A largely helical surface that mixes charged, polar and nonpolar groups poses a problem of matching: a binder must cover the nonpolar parts while compensating the polar groups it shields from water. The site on this STAS/SEC14 domain-containing protein from Hymenobacter is such a surface, and the binder is an antibody Fv. All structures and outcomes here are computed predictions, untested by experiment.

Target sequence: MPIALLSTSEVLDLYHDEENDWLYLDWKGALELANVQEDCQHILTYIGRLGTKKALNDNSHITKISWELVKWVADVYLPATARAGMACVAWVHSQALECRSDVELLLPVADSRPPLLSMFDDVAAAYAWLRSVRLPAAPARR

Starting design: VH: QVQLVQSGAELKKPGSSVKVSCKASGYDIEIYATNWVKQAPGQGLEWIGRIYALLGLAHYNQDFKDKATLTVDKSTNTAYMELSSLRSEDTAVYYCARQEHHALDDWGQGTLVTVSS VL: DIQMTQSPSTLSASVGDRVTITCKASENINNRLSWYQQKPGKAPKLLIYGASSLQTGVPSRFSGSGSGTDFTLTISSLQPDDFATYYCGQLFSRPVTFGQGTKVEVK

Computed backbone of the complex, before any changes:
């Protein structure tokens, strides 16, 4: 019972890891911009509603992803997650080399602005890191 | 406690435009999609489009992409729909609705727009 | 576009009757079907989401079933407050589409 399914689509199974209090995102298959954007809105809603500050973004089952989608994720979606309250994301790479290269080029891993993003080759490493992250005290509310 | 309150009825001439407001209370309008639905007199429900404010993204029914424009003002927690080049077939009640659980879970009270020459 | 077809268009019933309304989607929509109640001059009200999940505050006499393309709304024992028009709607695929409505009326 520590993982609860929140939503499912053609390309995403979204879970709440209740024990660790984070979102687990199990992406799969070939991702298209239009379908990813709809699932991204659902993720934003759950971030706001649940108040979770951590996510494990599992791309290991992704087979295809476009440059345009990765750029949209970097420029639009990740900043939106921070505005919804997301503080850190553990990103598990796709096994597909093309997908990995685009992610490494476009995503700002060294950027100190939220969400704090770190990348991993497998879920176990991402899980361990995400558990170890200690979040700072919340700033004054807006 | 979730509530959507829409602006009042409008009487408009053909060719003009109208902007309907939808003020949300009890939740942050930015983190839920806001949908807009048309109901012509004596008819069923027709989806106009929806807006994802945090993503800066609006999707439109093809039948309305040149008719409707959707925006959100986060400072007032209010969604807007503007209808342009009004014609008599635009006479309808227009609803805003919040999206949750892949459904429209809370609706505004509706805004009657009447277009008459 | 996914077409939603409701049956029947109009239904006459008495208080206490079991009422069944069906909705058929032209394509598989998994369980992303919702049911709405609308009374004259009022906004629609969500009754059922996810084909079978009861919305908060909705009486337990309402239930939904089905998946894929064939869906059913059931009112187990019709009450005076239940005379209204009922719509199904799908948010599986754009554009969002609704059934044409089922009017449940006295007698």
């Amino acid at each position: 019972m520590p993982i609860a399914l929140l939503s499912t689509s053609e390309v995403l199974d979204l879970y709440h890891d209740e024990e660790n209090d984070w979102l687990y995102l199990d992406w799969k298959g070939a991702l298209e911009l239009a379908n990813v954007q709809e699932d991204c809105q659902h993720i934003l809603t759950y971030i706001g509603r649940l108040g979770t500050k951590k996510a494990l973004n599992d791309n290991s089952h992704i087979t295809k992803i476009s440059w345009e989608l990765v750029k949209w994720v970097a420029d639009v979606y990740l900043p939106a997650t921070a505005r919804a309250g997301m503080a850190c994301v553990a990103w598990v790479h796709s096994q597909a080399l093309e997908c990995r290269s685009d992610v490494e080029l476009l995503l700002p891993v060294a950027d100190s602005r939220p969400p704090l993003l770190s990348m991993f080759d497998d879920v176990a490493a991402a899980y361990a890191w995400l558990r170890s992250v200690r979040l700072p005290a919340a700033p004054a509310r807006r | 406690q979730v509530q959507l309150v829409q602006s009042g009825a409008e009487l408009k001439k053909p060719g003009s435009s109208v902007k309907v407001s939808c003020k949300a209370s009890g939740y942050d309008i930015e983190i839920y999609a806001t949908n807009w639905v048309k109901q012509a007199p004596g008819q069923g429900l027709e989806w106009i489009g929806r807006i994802y404010a945090l993503l800066g993204l609006a999707h439109y029914n093809q039948d309305f992409k040149d008719k409707a424009t959707l925006t959100v003002d986060k400072s007032t927690n209010t969604a807007y729909m503007e209808l342009s080049s009004l014609r008599s077939e635009d006479t309808a009640v227009y609803y805003c609705a919040r999206q949750e659980h892949h459904a429209l879970d809370d609706w505004g009270q509706g805004t009657l727009v009447t277009v008459s020459s | 576009d996914i077409q939603m077809t409701q049956s029947p268009s109009t239904l006459s019933a008495s208080v206490g009757d079991r009422v069944t309304i069906t909705c058929k989607a032209s394509e598989n929509i998994n369980n992303r079907l919702s049911w709405y109640q609308q009374k004259p001059g009022k906004a629609p009200k969500l009754l059922i989401y996810g084909a079978s999940s009861l919305q908060t505050g909705v009486p337990s006499r309402f239930s939904g079933s089905g998946s894929g393309t064939d869906f059913t709304l059931t009112i187990s024992s019709l009450q005076p407050d239940d005379f209204a028009t009922y719509y199904c709607g799908q948010l599986f695929s754009r554009p969002v589409t609704f059934g044409q409505g089922t009017k449940v009326e006295v007698k």

Residues are numbered sequentially along each chain. At the start, heavy-chain Leu54 and Leu55 lie against target Leu44 and its neighbors, while heavy-chain Arg50 and Glu100 pair with target Glu38 and Arg49, respectively. The light chain reaches target Thr8. Each round modifies the best design so far, the incumbent, and is judged against it.

Round 1 puts glycine in place of heavy-chain Arg50, which is predicted to be harmful. The arginine, in CDR-H2, forms a salt bridge with target Glu38, whereas the variant cannot be placed reliably on the target. Glycine has neither charge nor reach, so the loss of that pairing is the likely cause. Arg50 stays.

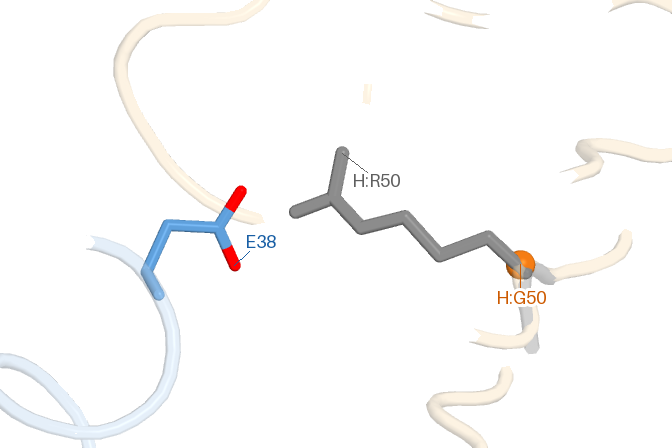
Glycine in place of heavy-chain Arg50, overlaid on the earlier pose near target Glu38, with the old residue gray, the new one orange and the target blue. Throughout, dashed lines are the polar contacts of just the one model drawn; the text counts only contacts that most of the models share.

In round 2, glutamate in place of heavy-chain Ile31 is predicted to be harmful. This CDR-H1 isoleucine hydrogen-bonds through its backbone to target Gln41 and Thr45 and rests against target Gly48. With glutamate, the binding geometry is uncertain. Its backbone could make the same bonds, so the difficulty probably lies in bringing a charge against the helix.

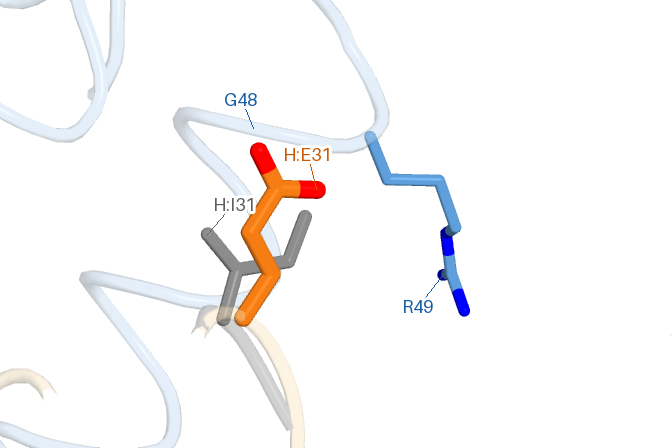
Glutamate in place of heavy-chain Ile31, overlaid on the earlier pose beside target Gly48 and Arg49.

Round 3 tries arginine in place of heavy-chain Tyr52, a mutation predicted to be harmful. The CDR-H2 tyrosine hydrogen-bonds to target Glu38 and lies against both Glu38 and Gln41; the variant has no dependable pose. Although arginine might seem a natural partner for glutamate, a flexible cation apparently cannot replace the ring and its hydroxyl.

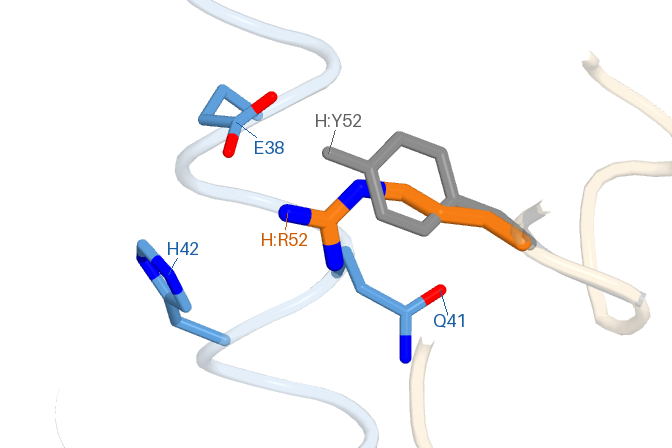
Arginine in place of heavy-chain Tyr52, overlaid on the earlier pose with target Glu38, Gln41 and His42.

Tryptophan in place of light-chain Arg32, in round 4, is predicted to be harmful. From CDR-L1, arginine donates a hydrogen bond to the backbone of target Thr8. No trustworthy arrangement emerges for tryptophan, whose rigid indole may fit this spot less readily than a slender, flexible donor.

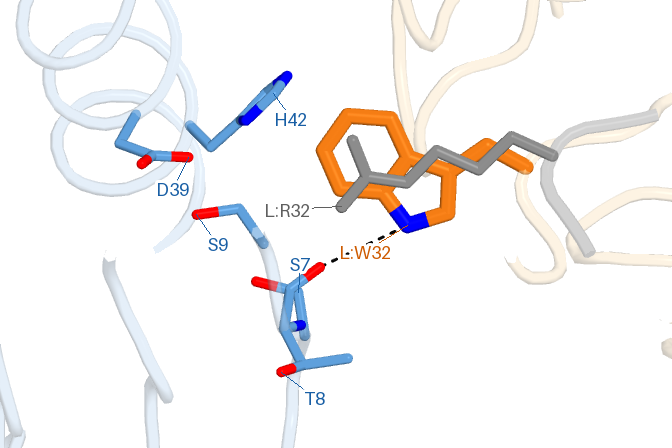
Tryptophan in place of light-chain Arg32, with target Ser7, Thr8 and Ser9.

Round 5 introduces glycine in place of heavy-chain His101 and is predicted to be helpful. The CDR-H3 histidine only grazes target Tyr46 and Arg49, whereas glycine makes a backbone hydrogen bond to target His42. Removing a little-used side chain plausibly lets the main chain approach the helix. The Gly101 variant becomes the incumbent.

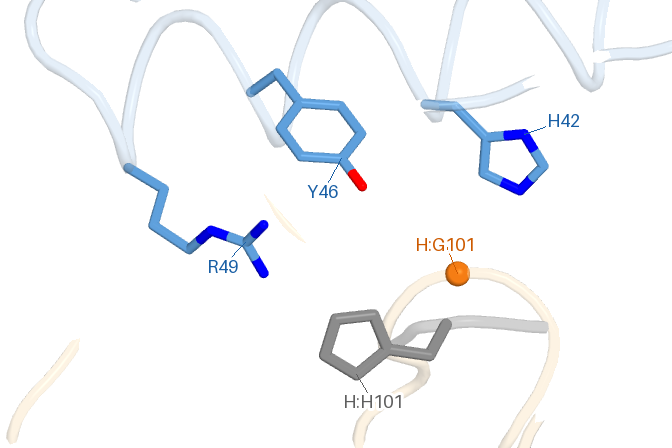
Glycine in place of heavy-chain His101, with target His42, Tyr46 and Arg49.

In round 6, threonine in place of heavy-chain Ala33 is predicted to be very harmful. Alanine, in CDR-H1, just brushes target Gln41, and with threonine the complex is no longer well defined. A faint contact need not mean spare room: a branched side chain may crowd this position.

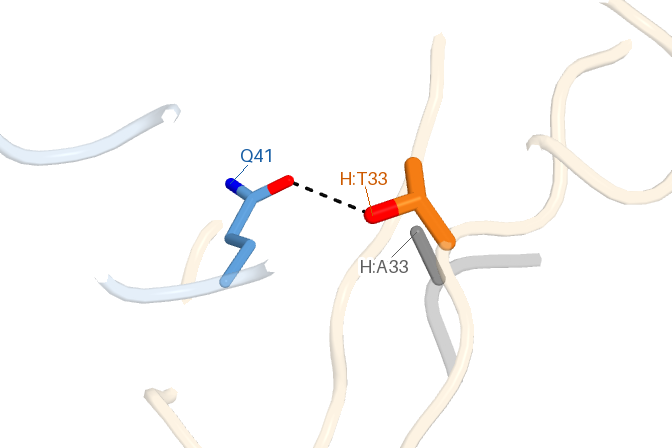
Threonine in place of heavy-chain Ala33, beside target Gln41.

Round 7 combines threonine in place of heavy-chain Ile31 with leucine in place of light-chain Arg32, and the pair is predicted to be very harmful. The incumbent residues meet the target around Gly48 and at Thr8, respectively; the variant's contacts cannot be assigned with confidence. Threonine offers less nonpolar surface and leucine's side chain cannot donate a hydrogen bond, so either or both may be responsible.

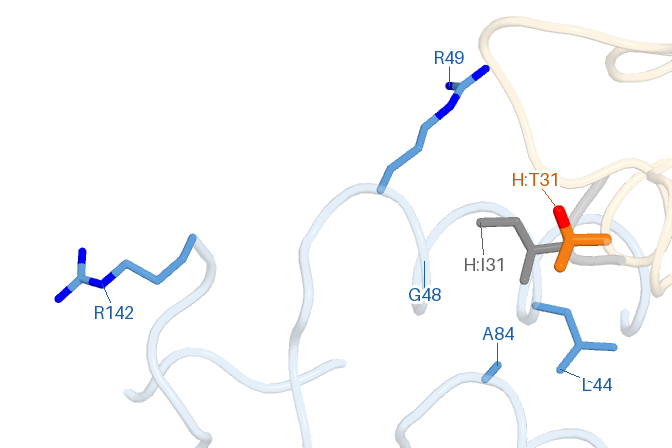
Threonine in place of heavy-chain Ile31, with target Leu44, Gly48 and Ala84.

Round 8 brings threonine in place of heavy-chain Leu55 and proline in place of light-chain Arg32, together predicted to be harmful. Leu55, in CDR-H2, nestles among target Gln41, Leu44, Trp72 and Tyr77, and the variant's placement is unresolved. Threonine probably fills this largely hydrophobic patch poorly, while proline cannot keep the bond to target Thr8. Their effects cannot be separated.

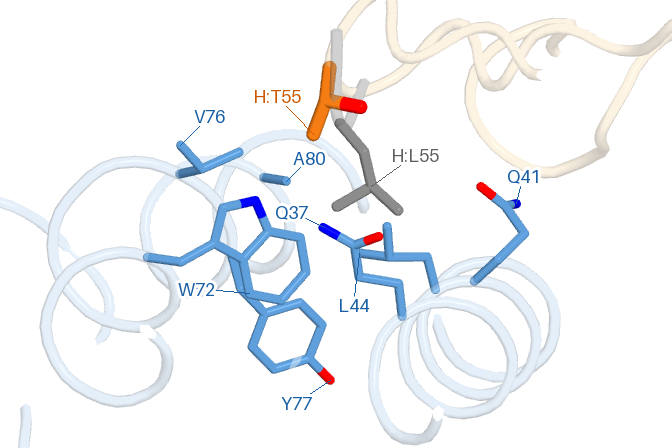
Threonine in place of heavy-chain Leu55, overlaid on the earlier pose among target Gln41, Leu44, Trp72 and Tyr77.

In round 9, tyrosines in place of heavy-chain Leu54 and Leu57 are predicted to be very harmful. Within CDR-H2, Leu54 contacts target Leu44, Arg83 and Ala84, and Leu57 leans on target Gln37. The double mutant finds no convincing fit. The larger rings may be hard to accommodate, though neither is tested alone.

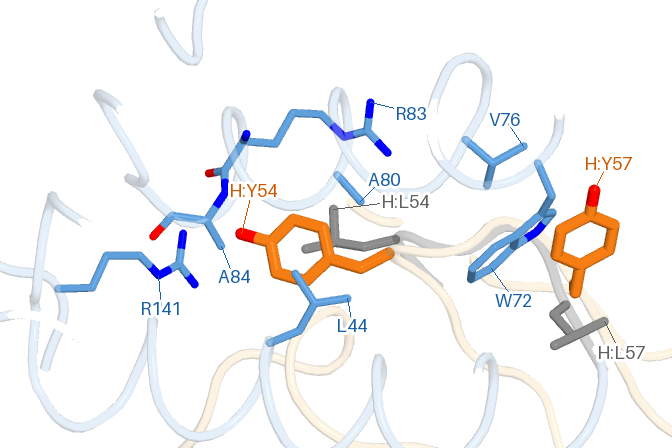
Tyrosines in place of heavy-chain Leu54 and Leu57, with target Leu44, Trp72, Ala80, Arg83 and Ala84.

Round 10 places arginine in place of heavy-chain His102, which is predicted to be harmless, with no real gain. In the incumbent, this CDR-H3 histidine rests against target His42, and arginine does likewise. The preserved contact may explain the tolerance, and the incumbent keeps its histidine.

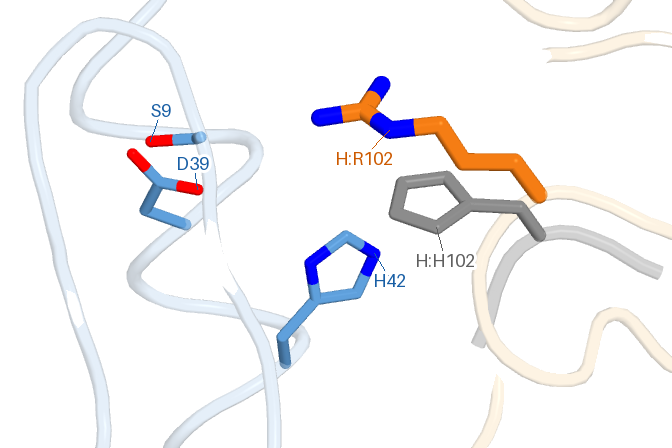
Arginine in place of heavy-chain His102, with target Ser9, Asp39 and His42.

Tyrosine in place of light-chain Arg32, in round 11, is predicted to be harmful. Tyrosine retains the hydrogen bond to the backbone of target Thr8, but elsewhere heavy-chain Leu54 loses contact with target Leu44. Taken with the tryptophan result, this suggests that a donor alone is insufficient, and that arginine's shape or charge helps seat the whole Fv.

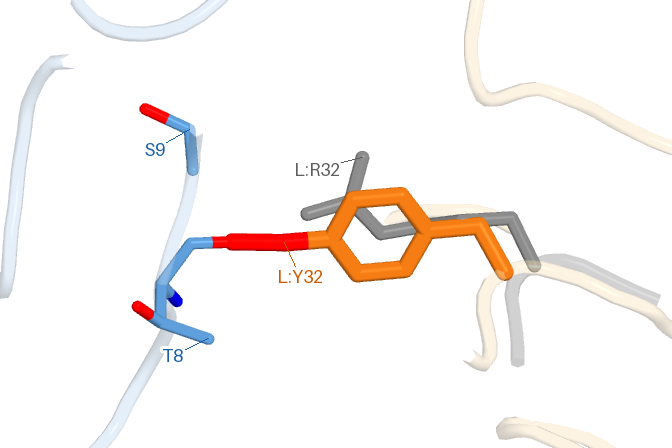
Tyrosine in place of light-chain Arg32, beside target Thr8 and Ser9.

Round 12 pairs phenylalanine in place of heavy-chain Tyr52 with glutamine in place of heavy-chain Glu100, a combination predicted to be very harmful. Phenylalanine lacks the hydroxyl that bonds to target Glu38, and glutamine lacks the charge that links CDR-H3 to target Arg49. The variant has no reliable orientation despite nearly unchanged side-chain shapes, suggesting that at least one of these polar interactions matters greatly.

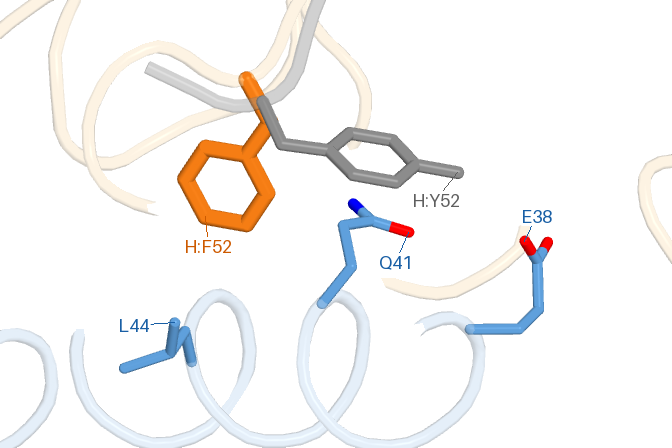
Phenylalanine in place of heavy-chain Tyr52, with target Glu38, Gln41 and Leu44.

In round 13, lysine in place of light-chain Asn30 is predicted to be helpful. The CDR-L1 asparagine has no consistent partner on the target, while lysine just reaches target Glu10. Heavy-chain Leu55 also gains a contact with target Cys40. Attraction between opposite charges, which needs no tight packing, may explain the benefit. Lys30 joins the incumbent.

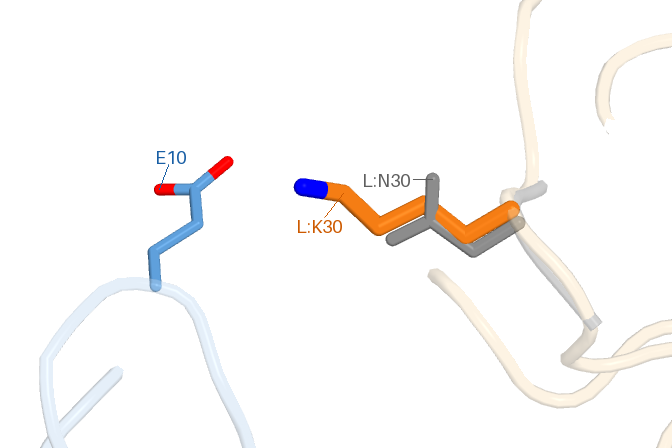
Lysine in place of light-chain Asn30, near target Glu10.

Round 14 tests glycine in place of heavy-chain Ala33, and this is predicted to be very helpful. Both residues merely skim target Gln41, so the contacts do not explain the gain. Given the threonine result, minimal bulk or greater backbone freedom is a reasonable inference. Gly33 is carried forward.

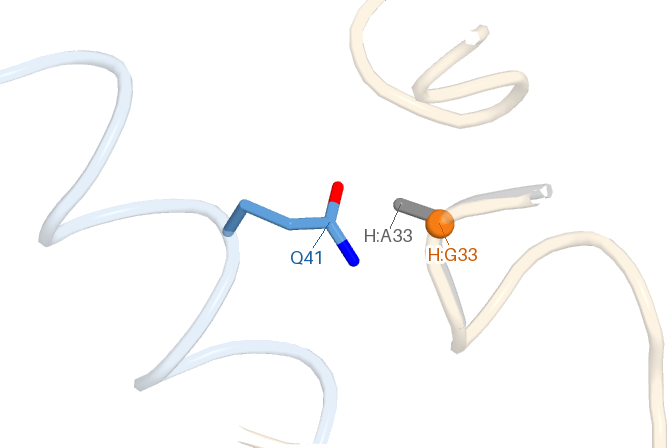
Glycine in place of heavy-chain Ala33, beside target Gln41.

In round 15, leucine in place of heavy-chain Ile31 and arginine in place of heavy-chain His102 are jointly predicted to be helpful. Leucine keeps the backbone bonds to target Gln41 and Thr45 and the contact with Gly48, and extends to target Ala84. Arginine lies against target Glu38, whereas the histidine by now only brushes target His42. Heavy-chain Leu55 gives up its contact with target Cys40.

Both mutations enter the incumbent. Arginine alone makes little difference in round 10, but its background and contact differ there, so the gain cannot be assigned to leucine alone.

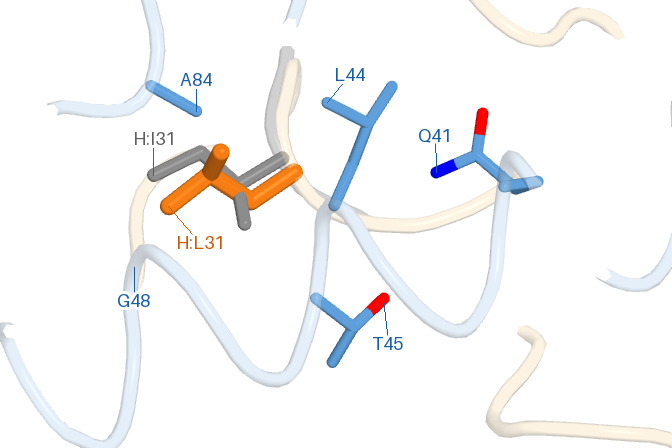
Leucine in place of heavy-chain Ile31, with target Gln41, Thr45, Gly48 and Ala84.

Arginine in place of heavy-chain Leu31, in round 16, is predicted to be very harmful. Leucine covers target Gly48 and Ala84, and with arginine the docking becomes uncertain. Since glutamate also fares poorly here, this small nonpolar surface seems to disfavor charge of either sign. Leu31 remains.

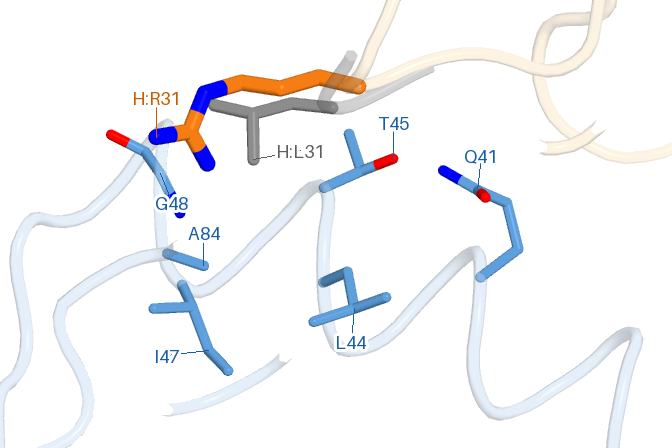
Arginine in place of heavy-chain Leu31, with target Leu44, Thr45, Gly48 and Ala84.

Round 17 puts glutamate in place of heavy-chain Gly33, which is predicted to be very harmful. Glycine makes only glancing contact with target Gln41, and the variant yields no credible complex. As with threonine, crowding is a likely reason, perhaps compounded by burial of a charge. The incumbent stands.

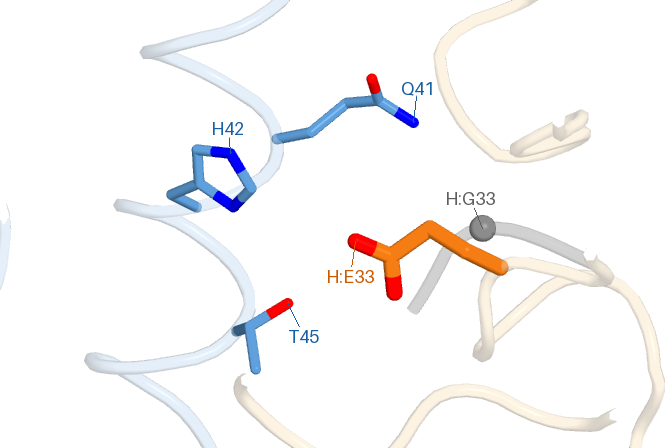
Glutamate in place of heavy-chain Gly33, with target Gln41, His42 and Thr45.

The best design overall is that of round 15, carrying heavy-chain Leu31, Gly33, Gly101 and Arg102 and light-chain Lys30. It is predicted to be far better than the starting design, and its interface is modelled with confidence.

Final design: VH: QVQLVQSGAELKKPGSSVKVSCKASGYDIELYGTNWVKQAPGQGLEWIGRIYALLGLAHYNQDFKDKATLTVDKSTNTAYMELSSLRSEDTAVYYCARQEGRALDDWGQGTLVTVSS VL: DIQMTQSPSTLSASVGDRVTITCKASENIKNRLSWYQQKPGKAPKLLIYGASSLQTGVPSRFSGSGSGTDFTLTISSLQPDDFATYYCGQLFSRPVTFGQGTKVEVK

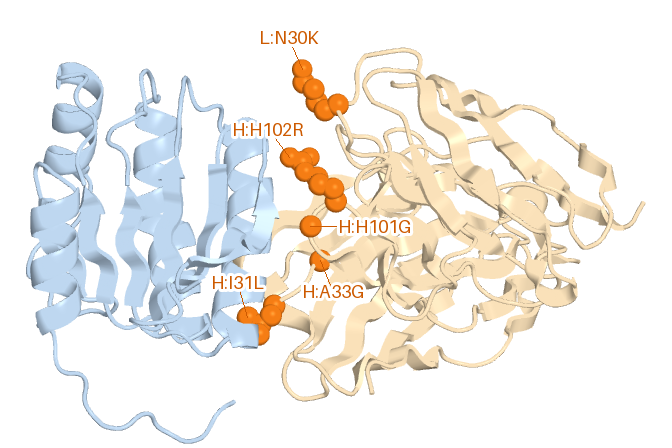
The whole final complex, with the target pale blue, the binder pale orange and side chains that differ from the start as orange spheres.

For this target, the predictions favor aliphatic contacts flanked by matched charges. Heavy-chain Leu54 and Leu55 cover the patch formed by target Leu44, Trp72, Tyr77, Ala80 and Ala84, with heavy-chain Leu57 against target Gln37. Heavy-chain position 31 suits a nonpolar residue such as leucine, its backbone bonded to target Gln41 and Thr45. Target Glu38 is met by the charge of heavy-chain Arg50 and the hydroxyl of heavy-chain Tyr52, and target Arg49 by heavy-chain Glu100 and Tyr32. On the light chain, the favored residues are Arg32, bonded to the backbone of target Thr8, and Lys30, beside target Glu10.

Close to target Gln41 and His42, the predictions favor glycine at heavy-chain positions 33 and 101, while position 102 accepts histidine or arginine. They argue against bulk at heavy-chain 33, charge at heavy-chain 31, aromatic replacements for light-chain Arg32, and removal of the partners of target Glu38. Exchanging the CDR-H2 leucines for threonine or tyrosine, or neutralizing heavy-chain Glu100, also looks unfavorable, although that evidence comes only from paired mutations.